# Redesigning a nanobody against the RNA polymerase omega subunit

The target is the omega subunit of bacterial DNA-directed RNA polymerase.

Target sequence: MAMELKKLDYPELETLYKKTGGKYRLTVLLQRRVNELVRGAPKLIAGEQSKDFIGIALEELKQGKISLAEDNQTVVKS

Starting nanobody, numbered sequentially along the chain: EVQLVESGGGVVQPGGSLRLSCVASRIDDDLLFLAWYRQTPGNQRDWLATILIIGFKYYADSVKGRFTVSRDNAKNTVYLQMNSLRPEDTALYYCRDQLLGYWGQGTLVTVSS

The two are predicted to dock like this:
């Protein structure tokens, strides 16, 4: 599994905590989305080829393309 | 101040075992994605293993079955247990916060007769 990550700064990370509902929900969302991407799910963002699945999932989250459902398990796509 | 500090490197014989530790000192970071990488001279750093704060673990095929990552969240410490070591495992081993991108300084592992 390619586990390269686009670097975040700390204010960006805190924004993602607020957006997802906390650090554990952020981590579950990213873990599940990365697993989908590794298994061949299409990217929900346009642009450059990237080998960094964590970076792709982060950008999808930043753009509002994914969220974690109330069950704390299901990746929701917009 | 953010700092990742690896330790536990050393010289071992082929077939031996070694446990690496990585301690993180950060006031604001819960270390959501912690990873181990290694690097030989002239090469890119190779990803080996990742452990999430929620306990999921991922391994590169090259080390699966021989290396085990674990963490002690109370100590902000991640471990890499390396078994069945081979000369090709000789490298500088790095701990990394994969989400924020910080690297430790590395700890040297030499596998030699």

Every structure and binding outcome here is a computed prediction, not a measurement.

## D28P, L52F and I54N

In the binder's CDR2, Leu52 rests against target Thr27 and Gln31, and Ile54 against target Tyr24, Thr27 and Val28. Asp28, in CDR1, has no stable partner. In the variant with all three changes, predicted recognition of the target is better.

The pose shifts. Phe52 spans target Leu30, Gln31, Val34 and Ile54, Pro28 meets target Tyr10, and Asn54 keeps only target Thr27. A broad ring plausibly suits this largely hydrophobic helical surface, though the changes share the credit. All three carry forward in the best design so far, from which new designs are made.

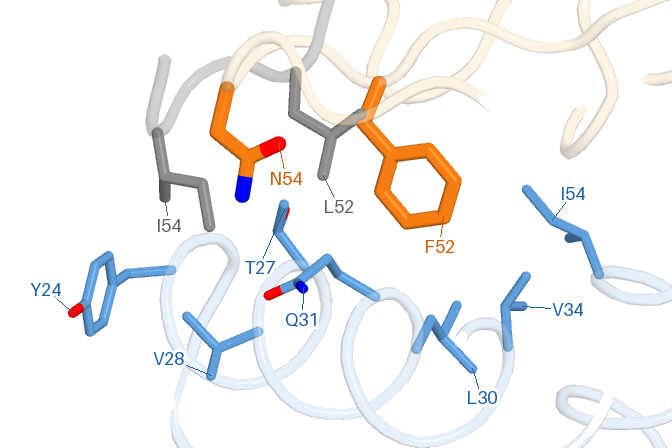
L52F and I54N near target Thr27, Leu30, Gln31 and Val34, with old side chains in gray, new ones in orange and target residues in blue. Only one of the repeated predictions is pictured each time, with dashes for its possible hydrogen bonds; a bond that most other predictions lack is treated as absent in the text.

## F52Y, N54K and Y58V

Binder Phe52 covers the Leu30 patch on the target, and Asn54 touches target Thr27. Tyr58, also in CDR2, lies against target Val34, Val38 and Phe53 and hydrogen-bonds to the backbone of target Ile54. Modeling suggests that, upon these changes, the binder loses much of its affinity.

No reliable pose emerges. Burying a hydroxyl at 52 or losing the ring at 58 could be responsible. The changes are dropped.

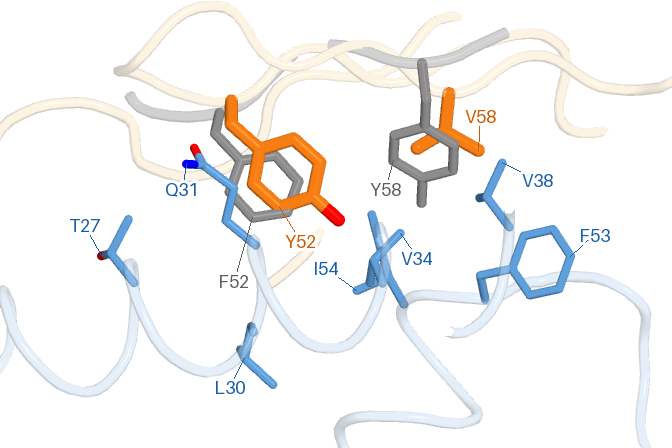
F52Y and Y58V with target Leu30, Val34, Val38 and Phe53.

## F33L and F52R

Binder Phe33, in CDR1, contacts target Thr27, Leu30 and Ile54, sharing the last two with Phe52. Predicted binding deteriorates sharply versus the best design so far.

The model cannot place this binder with confidence. Arginine's charge seems a poor match for the hydrophobic patch, although F33L may contribute. Neither is kept.

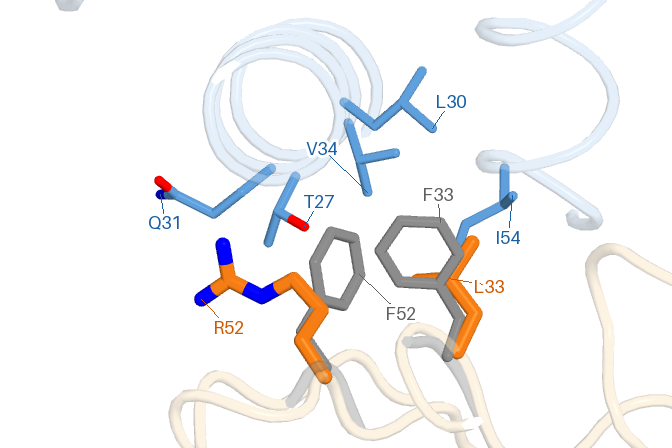
F52R and F33L, laid onto the earlier design's pose, near target Leu30, Val34 and Ile54.

## D30N, K57T and Y58L

Binder Asp30 forms a salt bridge with target Lys23, Lys57 has no lasting contact, and Tyr58 covers target Val34, Val38 and Phe53. With these changes, the binder is predicted to grip the target worse.

Neither Asn30 nor Thr57 finds a steady partner, and Leu58 only grazes target Val34. Leucine probably cannot replace tyrosine's reach and hydrogen bond. The set is discarded.

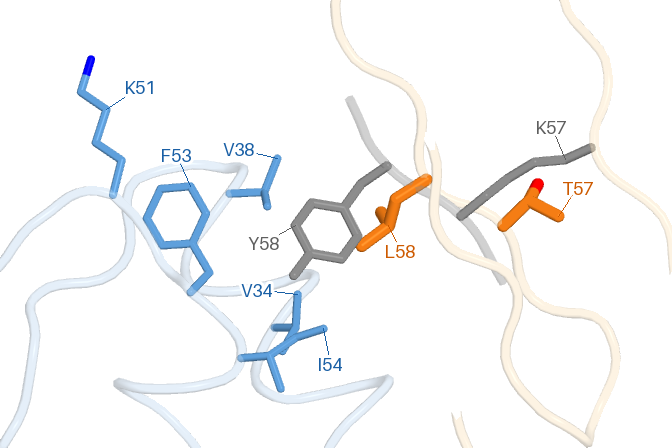
Y58L and K57T with target Val34, Val38 and Phe53.

## Q98N and Y102F

In CDR3, Gln98 hydrogen-bonds to target Asp52 and leans on target Ile54, while Tyr102 brushes target Tyr10. In this variant, predicted recognition is poorer.

Asn98, one carbon shorter, seems unable to reach target Asp52 and only skims target Lys6 and Ile54. Phe102 and Pro28 both lose touch with target Tyr10. Both changes are dropped.

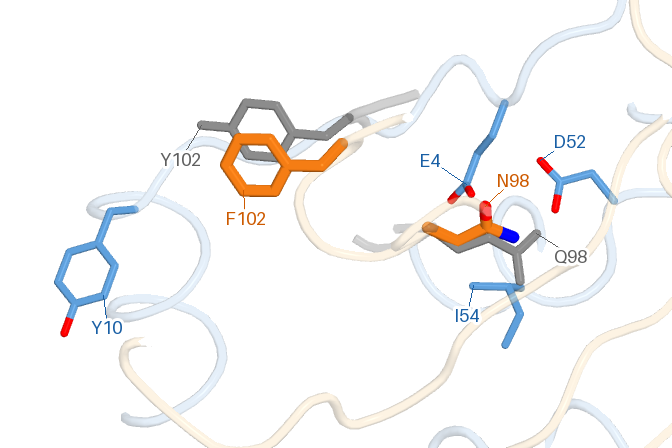
Q98N and Y102F with target Tyr10, Asp52 and Ile54.

## F56Y and Y58W

Binder Phe56, in CDR2, lies along target Gln31, Val34 and Asn35, with Tyr58 sharing Val34. Modeling suggests that the binder loses affinity upon these changes.

Tyr56 gains a hydrogen bond to target Asn35 but leaves Val34. Trp58 retains tyrosine's hydrophobic partners without its backbone hydrogen bond, and Phe52 slips off target Leu30. The bulkier rings may disturb the neighboring fit, and neither stays.

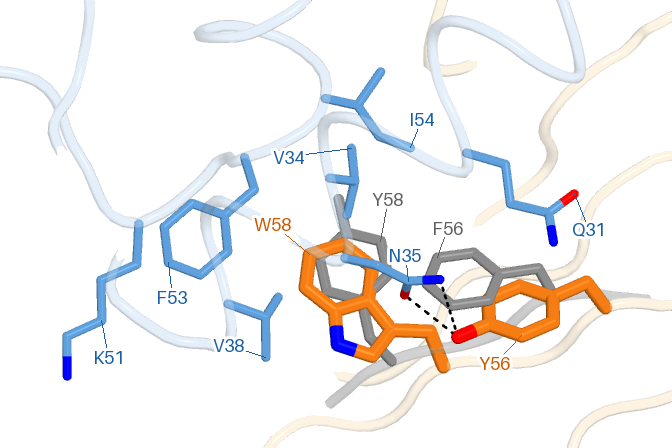
Y58W and F56Y with target Gln31, Val34, Asn35 and Val38.

## F33Y, T50L and Y102S

Binder Phe33 sits against target Thr27, Leu30 and Ile54. Thr50, in CDR2, just reaches target Ile54, and Tyr102 just reaches target Tyr10. Computed binding falls below that of the best design so far.

Tyr33 hydrogen-bonds to target Thr27, Leu50 settles against target Ile54, and Ser102 has no steady contact. However, Phe56 loses target Val34 and Asn35, and Tyr58 trades target Phe53 for Gln31 and Asn35. The new bonds apparently do not pay for this rearrangement, and the set is dropped.

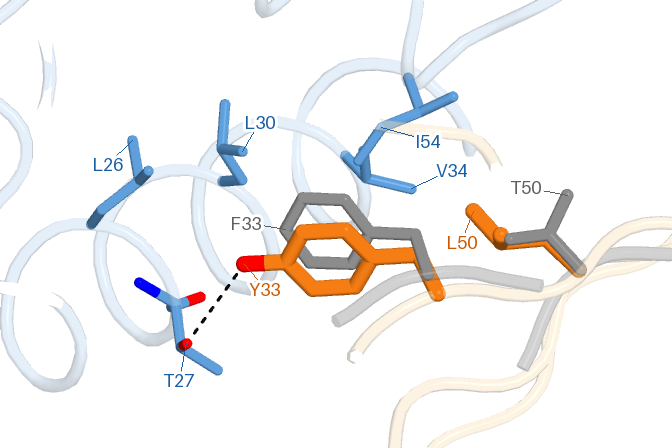
F33Y and T50L with target Thr27, Leu30 and Ile54.

## L32I, I53L and Y58I

Binder Leu32, in CDR1, touches target Tyr17, Ile53 grazes target Thr27, and Tyr58 covers target Val34, Val38 and Phe53. With these changes, the modeled grip is weaker.

Ile32 moves to target Leu26 and Thr27, and Leu53 to target Lys23. Ile58 reaches only target Ile54, which again suggests that an aliphatic side chain cannot stand in for this ring. None is kept.

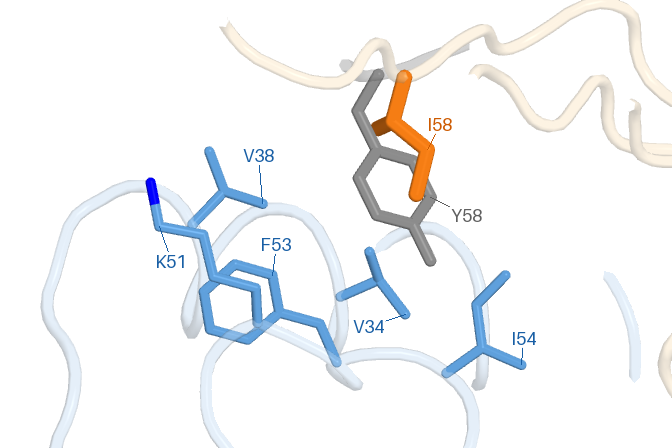
Y58I with target Val34, Val38, Phe53 and Ile54.

## Y58E and L99F

Binder Tyr58 lies on the target's Val34 and Val38. Leu99, in CDR3, nestles against target Leu8 and Leu58 and forms a backbone-to-backbone hydrogen bond with Leu8. In this variant, predicted recognition is far poorer.

There is no trustworthy pose to inspect. Glutamate would put a charge on a hydrophobic surface, and phenylalanine may crowd the target's leucines. Both are dropped.

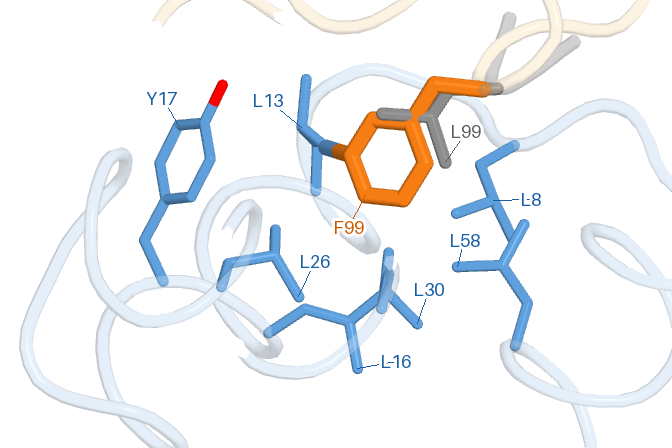
L99F among target Leu8, Leu13, Leu30 and Leu58.

## F33I, F52V and Y102W

Binder Phe33 and Phe52 share target Leu30 and Ile54, and Tyr102 sits at the edge of target Tyr10. Modeling suggests a loss of affinity upon these changes.

Ile33 still contacts target Leu30 and Ile54, and Trp102 still only brushes Tyr10. Val52 gives up the whole patch for a slight touch on target Thr27, making it the likeliest cause. The changes are discarded.

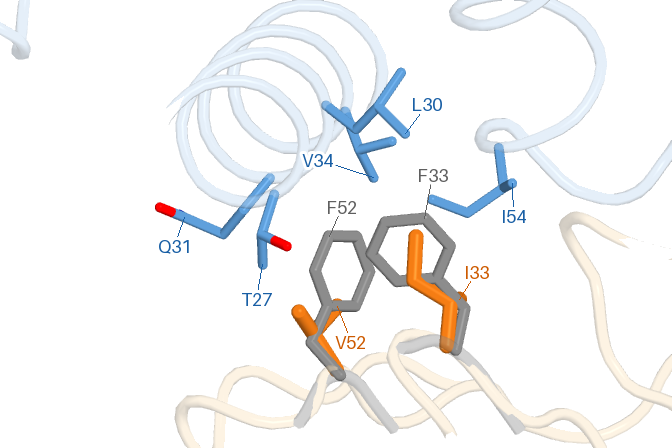
F52V and F33I with target Thr27, Leu30, Val34 and Ile54.

## P28M, D30E and Y102I

Binder Pro28 rests on target Tyr10, Tyr102 grazes that same ring, and Asp30 pairs with target Lys23. Predicted binding deteriorates relative to the best design so far.

Met28 and Ile102 both lose target Tyr10. Glu30 touches target Lys23 without a salt bridge, and binder Asp29 loses its own bridge to that lysine. Replacing proline may also loosen CDR1. None carries forward.

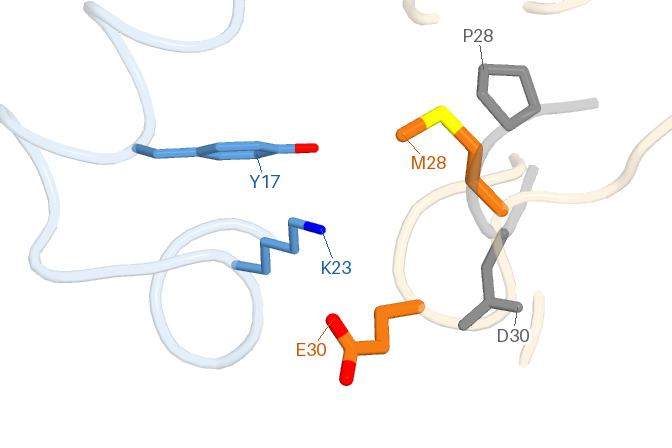
D30E and P28M, with the old binder laid onto the new pose, near target Tyr17 and Lys23.

## F52V and L99Q

Binder Phe52 covers target Leu30, Gln31, Val34 and Ile54, while Leu99 meets target Leu8 and Leu58. With this pair, the binder is expected to grip the target far worse.

The prediction gives no dependable pose. Val52 was less damaging in its earlier combination, so a polar glutamine among the target's leucines probably adds to the loss. Both are dropped.

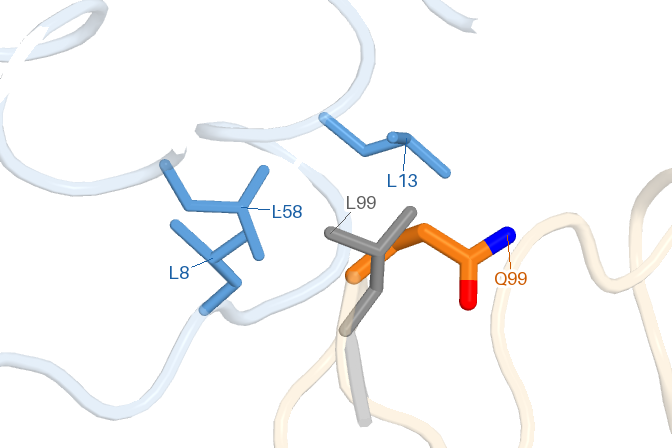
L99Q with target Leu8, Leu13 and Leu58.

## L32P and F52H

Binder Leu32 contacts target Tyr17, and Phe52 occupies the patch around target Leu30 and Val34. In this variant, computed recognition is much poorer.

Pro32 shifts to target Thr27, His52 retains only target Gln31, and Phe56 loses target Val34. Histidine's smaller, polar ring seems a poor cover for this surface, and proline may reshape CDR1. Neither stays.

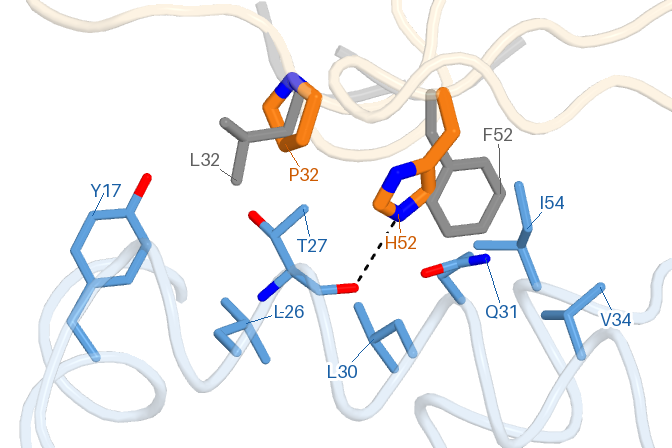
F52H and L32P with target Tyr17, Thr27, Leu30 and Gln31.

## D29E, I53L and L100V

Binder Asp29, in CDR1, forms a salt bridge with target Lys23 but also sits near the like-charged target Glu14. Ile53 skims target Thr27, and Leu100, in CDR3, lies against target Leu8 and Tyr10. Modeling suggests that these changes cost a great deal of affinity.

Glu29 touches target Lys23 without the bridge, and Leu53 has no steady partner. Val100 only grazes target Lys7, Leu8 and Leu13, so it may be too short to hold CDR3 against this stretch. All are dropped.

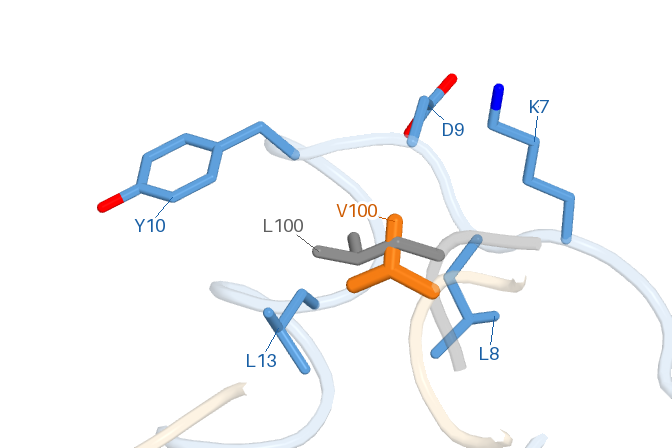
L100V with target Lys7, Leu8, Tyr10 and Leu13.

## P28D, F52L and Q98L

Binder Pro28 meets target Tyr10, Phe52 covers the target's Leu30 patch, and Gln98 hydrogen-bonds to target Asp52. Predicted binding drops far below that of the best design so far.

No convincing pose is found. Two changes undo earlier ones that accompanied an improvement, and leucine at 98 cannot make glutamine's hydrogen bond, so the loss may be cumulative. None is kept.

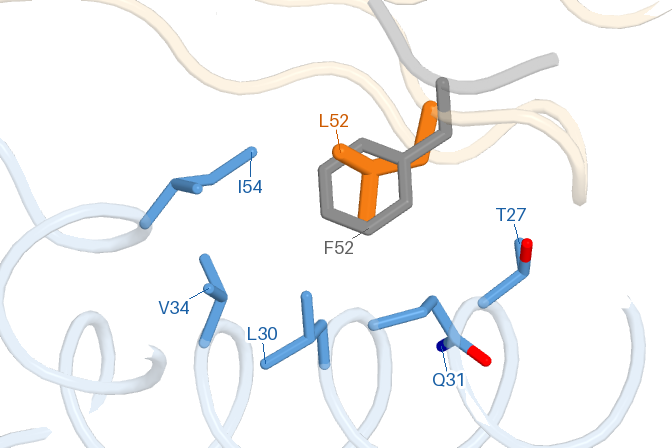
F52L, laid onto the earlier design's pose, near target Leu30, Gln31, Val34 and Ile54.

## L32I, F56L and Q98F

Binder Leu32 touches target Tyr17, Phe56 lines target Gln31, Val34 and Asn35, and Gln98 reaches target Asp52 and Ile54. With these changes, the predicted grip is much weaker.

The binder's placement is uncertain, so contacts cannot explain the result. Losing a flat ring at 56 or a polar tip at 98 could matter. The set is dropped.

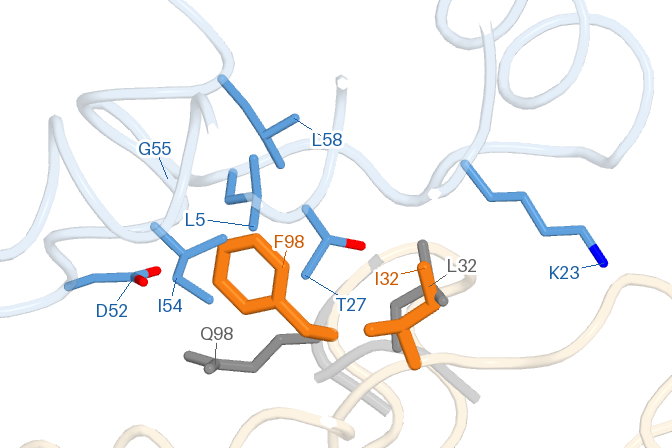
Q98F and L32I, laid onto the earlier design's pose, near target Lys23, Thr27, Asp52 and Ile54.

## D30P and F33V

Binder Asp30 forms a salt bridge with target Lys23, and Phe33 contacts target Thr27, Leu30 and Ile54. In this variant, predicted recognition of the target is far better.

Pro30 only brushes target Lys23, Asp29 also loses its salt bridge, and Val33 keeps just target Ile54. Elsewhere, binder Leu99 trades side-chain contact with target Leu8 for Leu30, Leu100 gains target Asp9, and framework Val2 meets target Tyr10. Proline may stiffen CDR1 while valine makes room for CDR3. Designs with leucine or isoleucine at 33 fared worse, but they carried other changes, so neither change here can be credited alone. Both are kept.

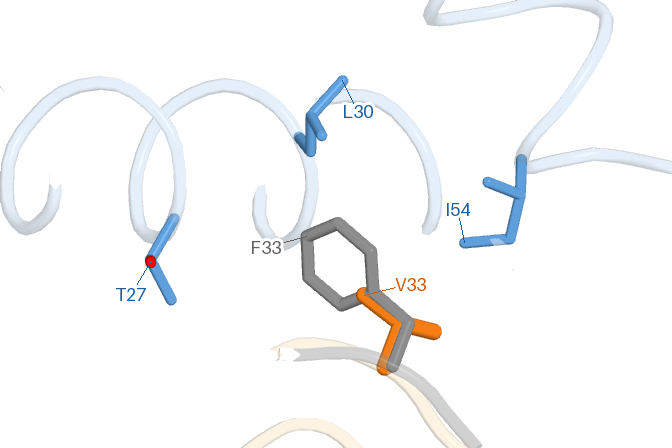
F33V with target Thr27, Leu30 and Ile54.

## The best design overall

The best design carries D28P, D30P, F33V, L52F and I54N. Its interface is modeled with confidence, and its predicted binding is far better than that of the starting nanobody.

Final sequence: EVQLVESGGGVVQPGGSLRLSCVASRIPDPLLVLAWYRQTPGNQRDWLATIFINGFKYYADSVKGRFTVSRDNAKNTVYLQMNSLRPEDTALYYCRDQLLGYWGQGTLVTVSS

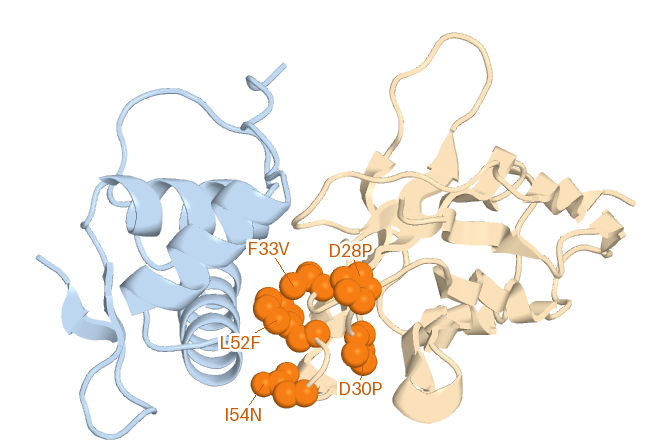
The final complex, with the target in pale blue, the binder in pale orange and side chains that differ from the start as orange spheres.

## What this target wants from a binder

The predictions favor aromatic cover for the target's helical face: Phe52 over Leu30, Gln31, Val34 and Ile54, Phe56 along Gln31 and Asn35, and Tyr58 on Val34 and Val38. In CDR3, they favor Gln98 beside target Ile54 and leucines at 99 and 100, which hold the target's Leu8 to Tyr10 stretch through hydrophobic contact and a backbone hydrogen bond. In CDR1, they favor prolines at 28 and 30 together with a small valine at 33. The salt bridges to target Lys23 appear dispensable in that setting.

Since changes were always tested in groups, the warnings are inferences. The predictions argue against small or polar replacements at binder position 52, replacing Phe56, Tyr58 or Gln98, a bulky or polar residue at 99, and a shorter one at 100. They also discourage gaining a hydrogen bond at the expense of the surrounding hydrophobic fit.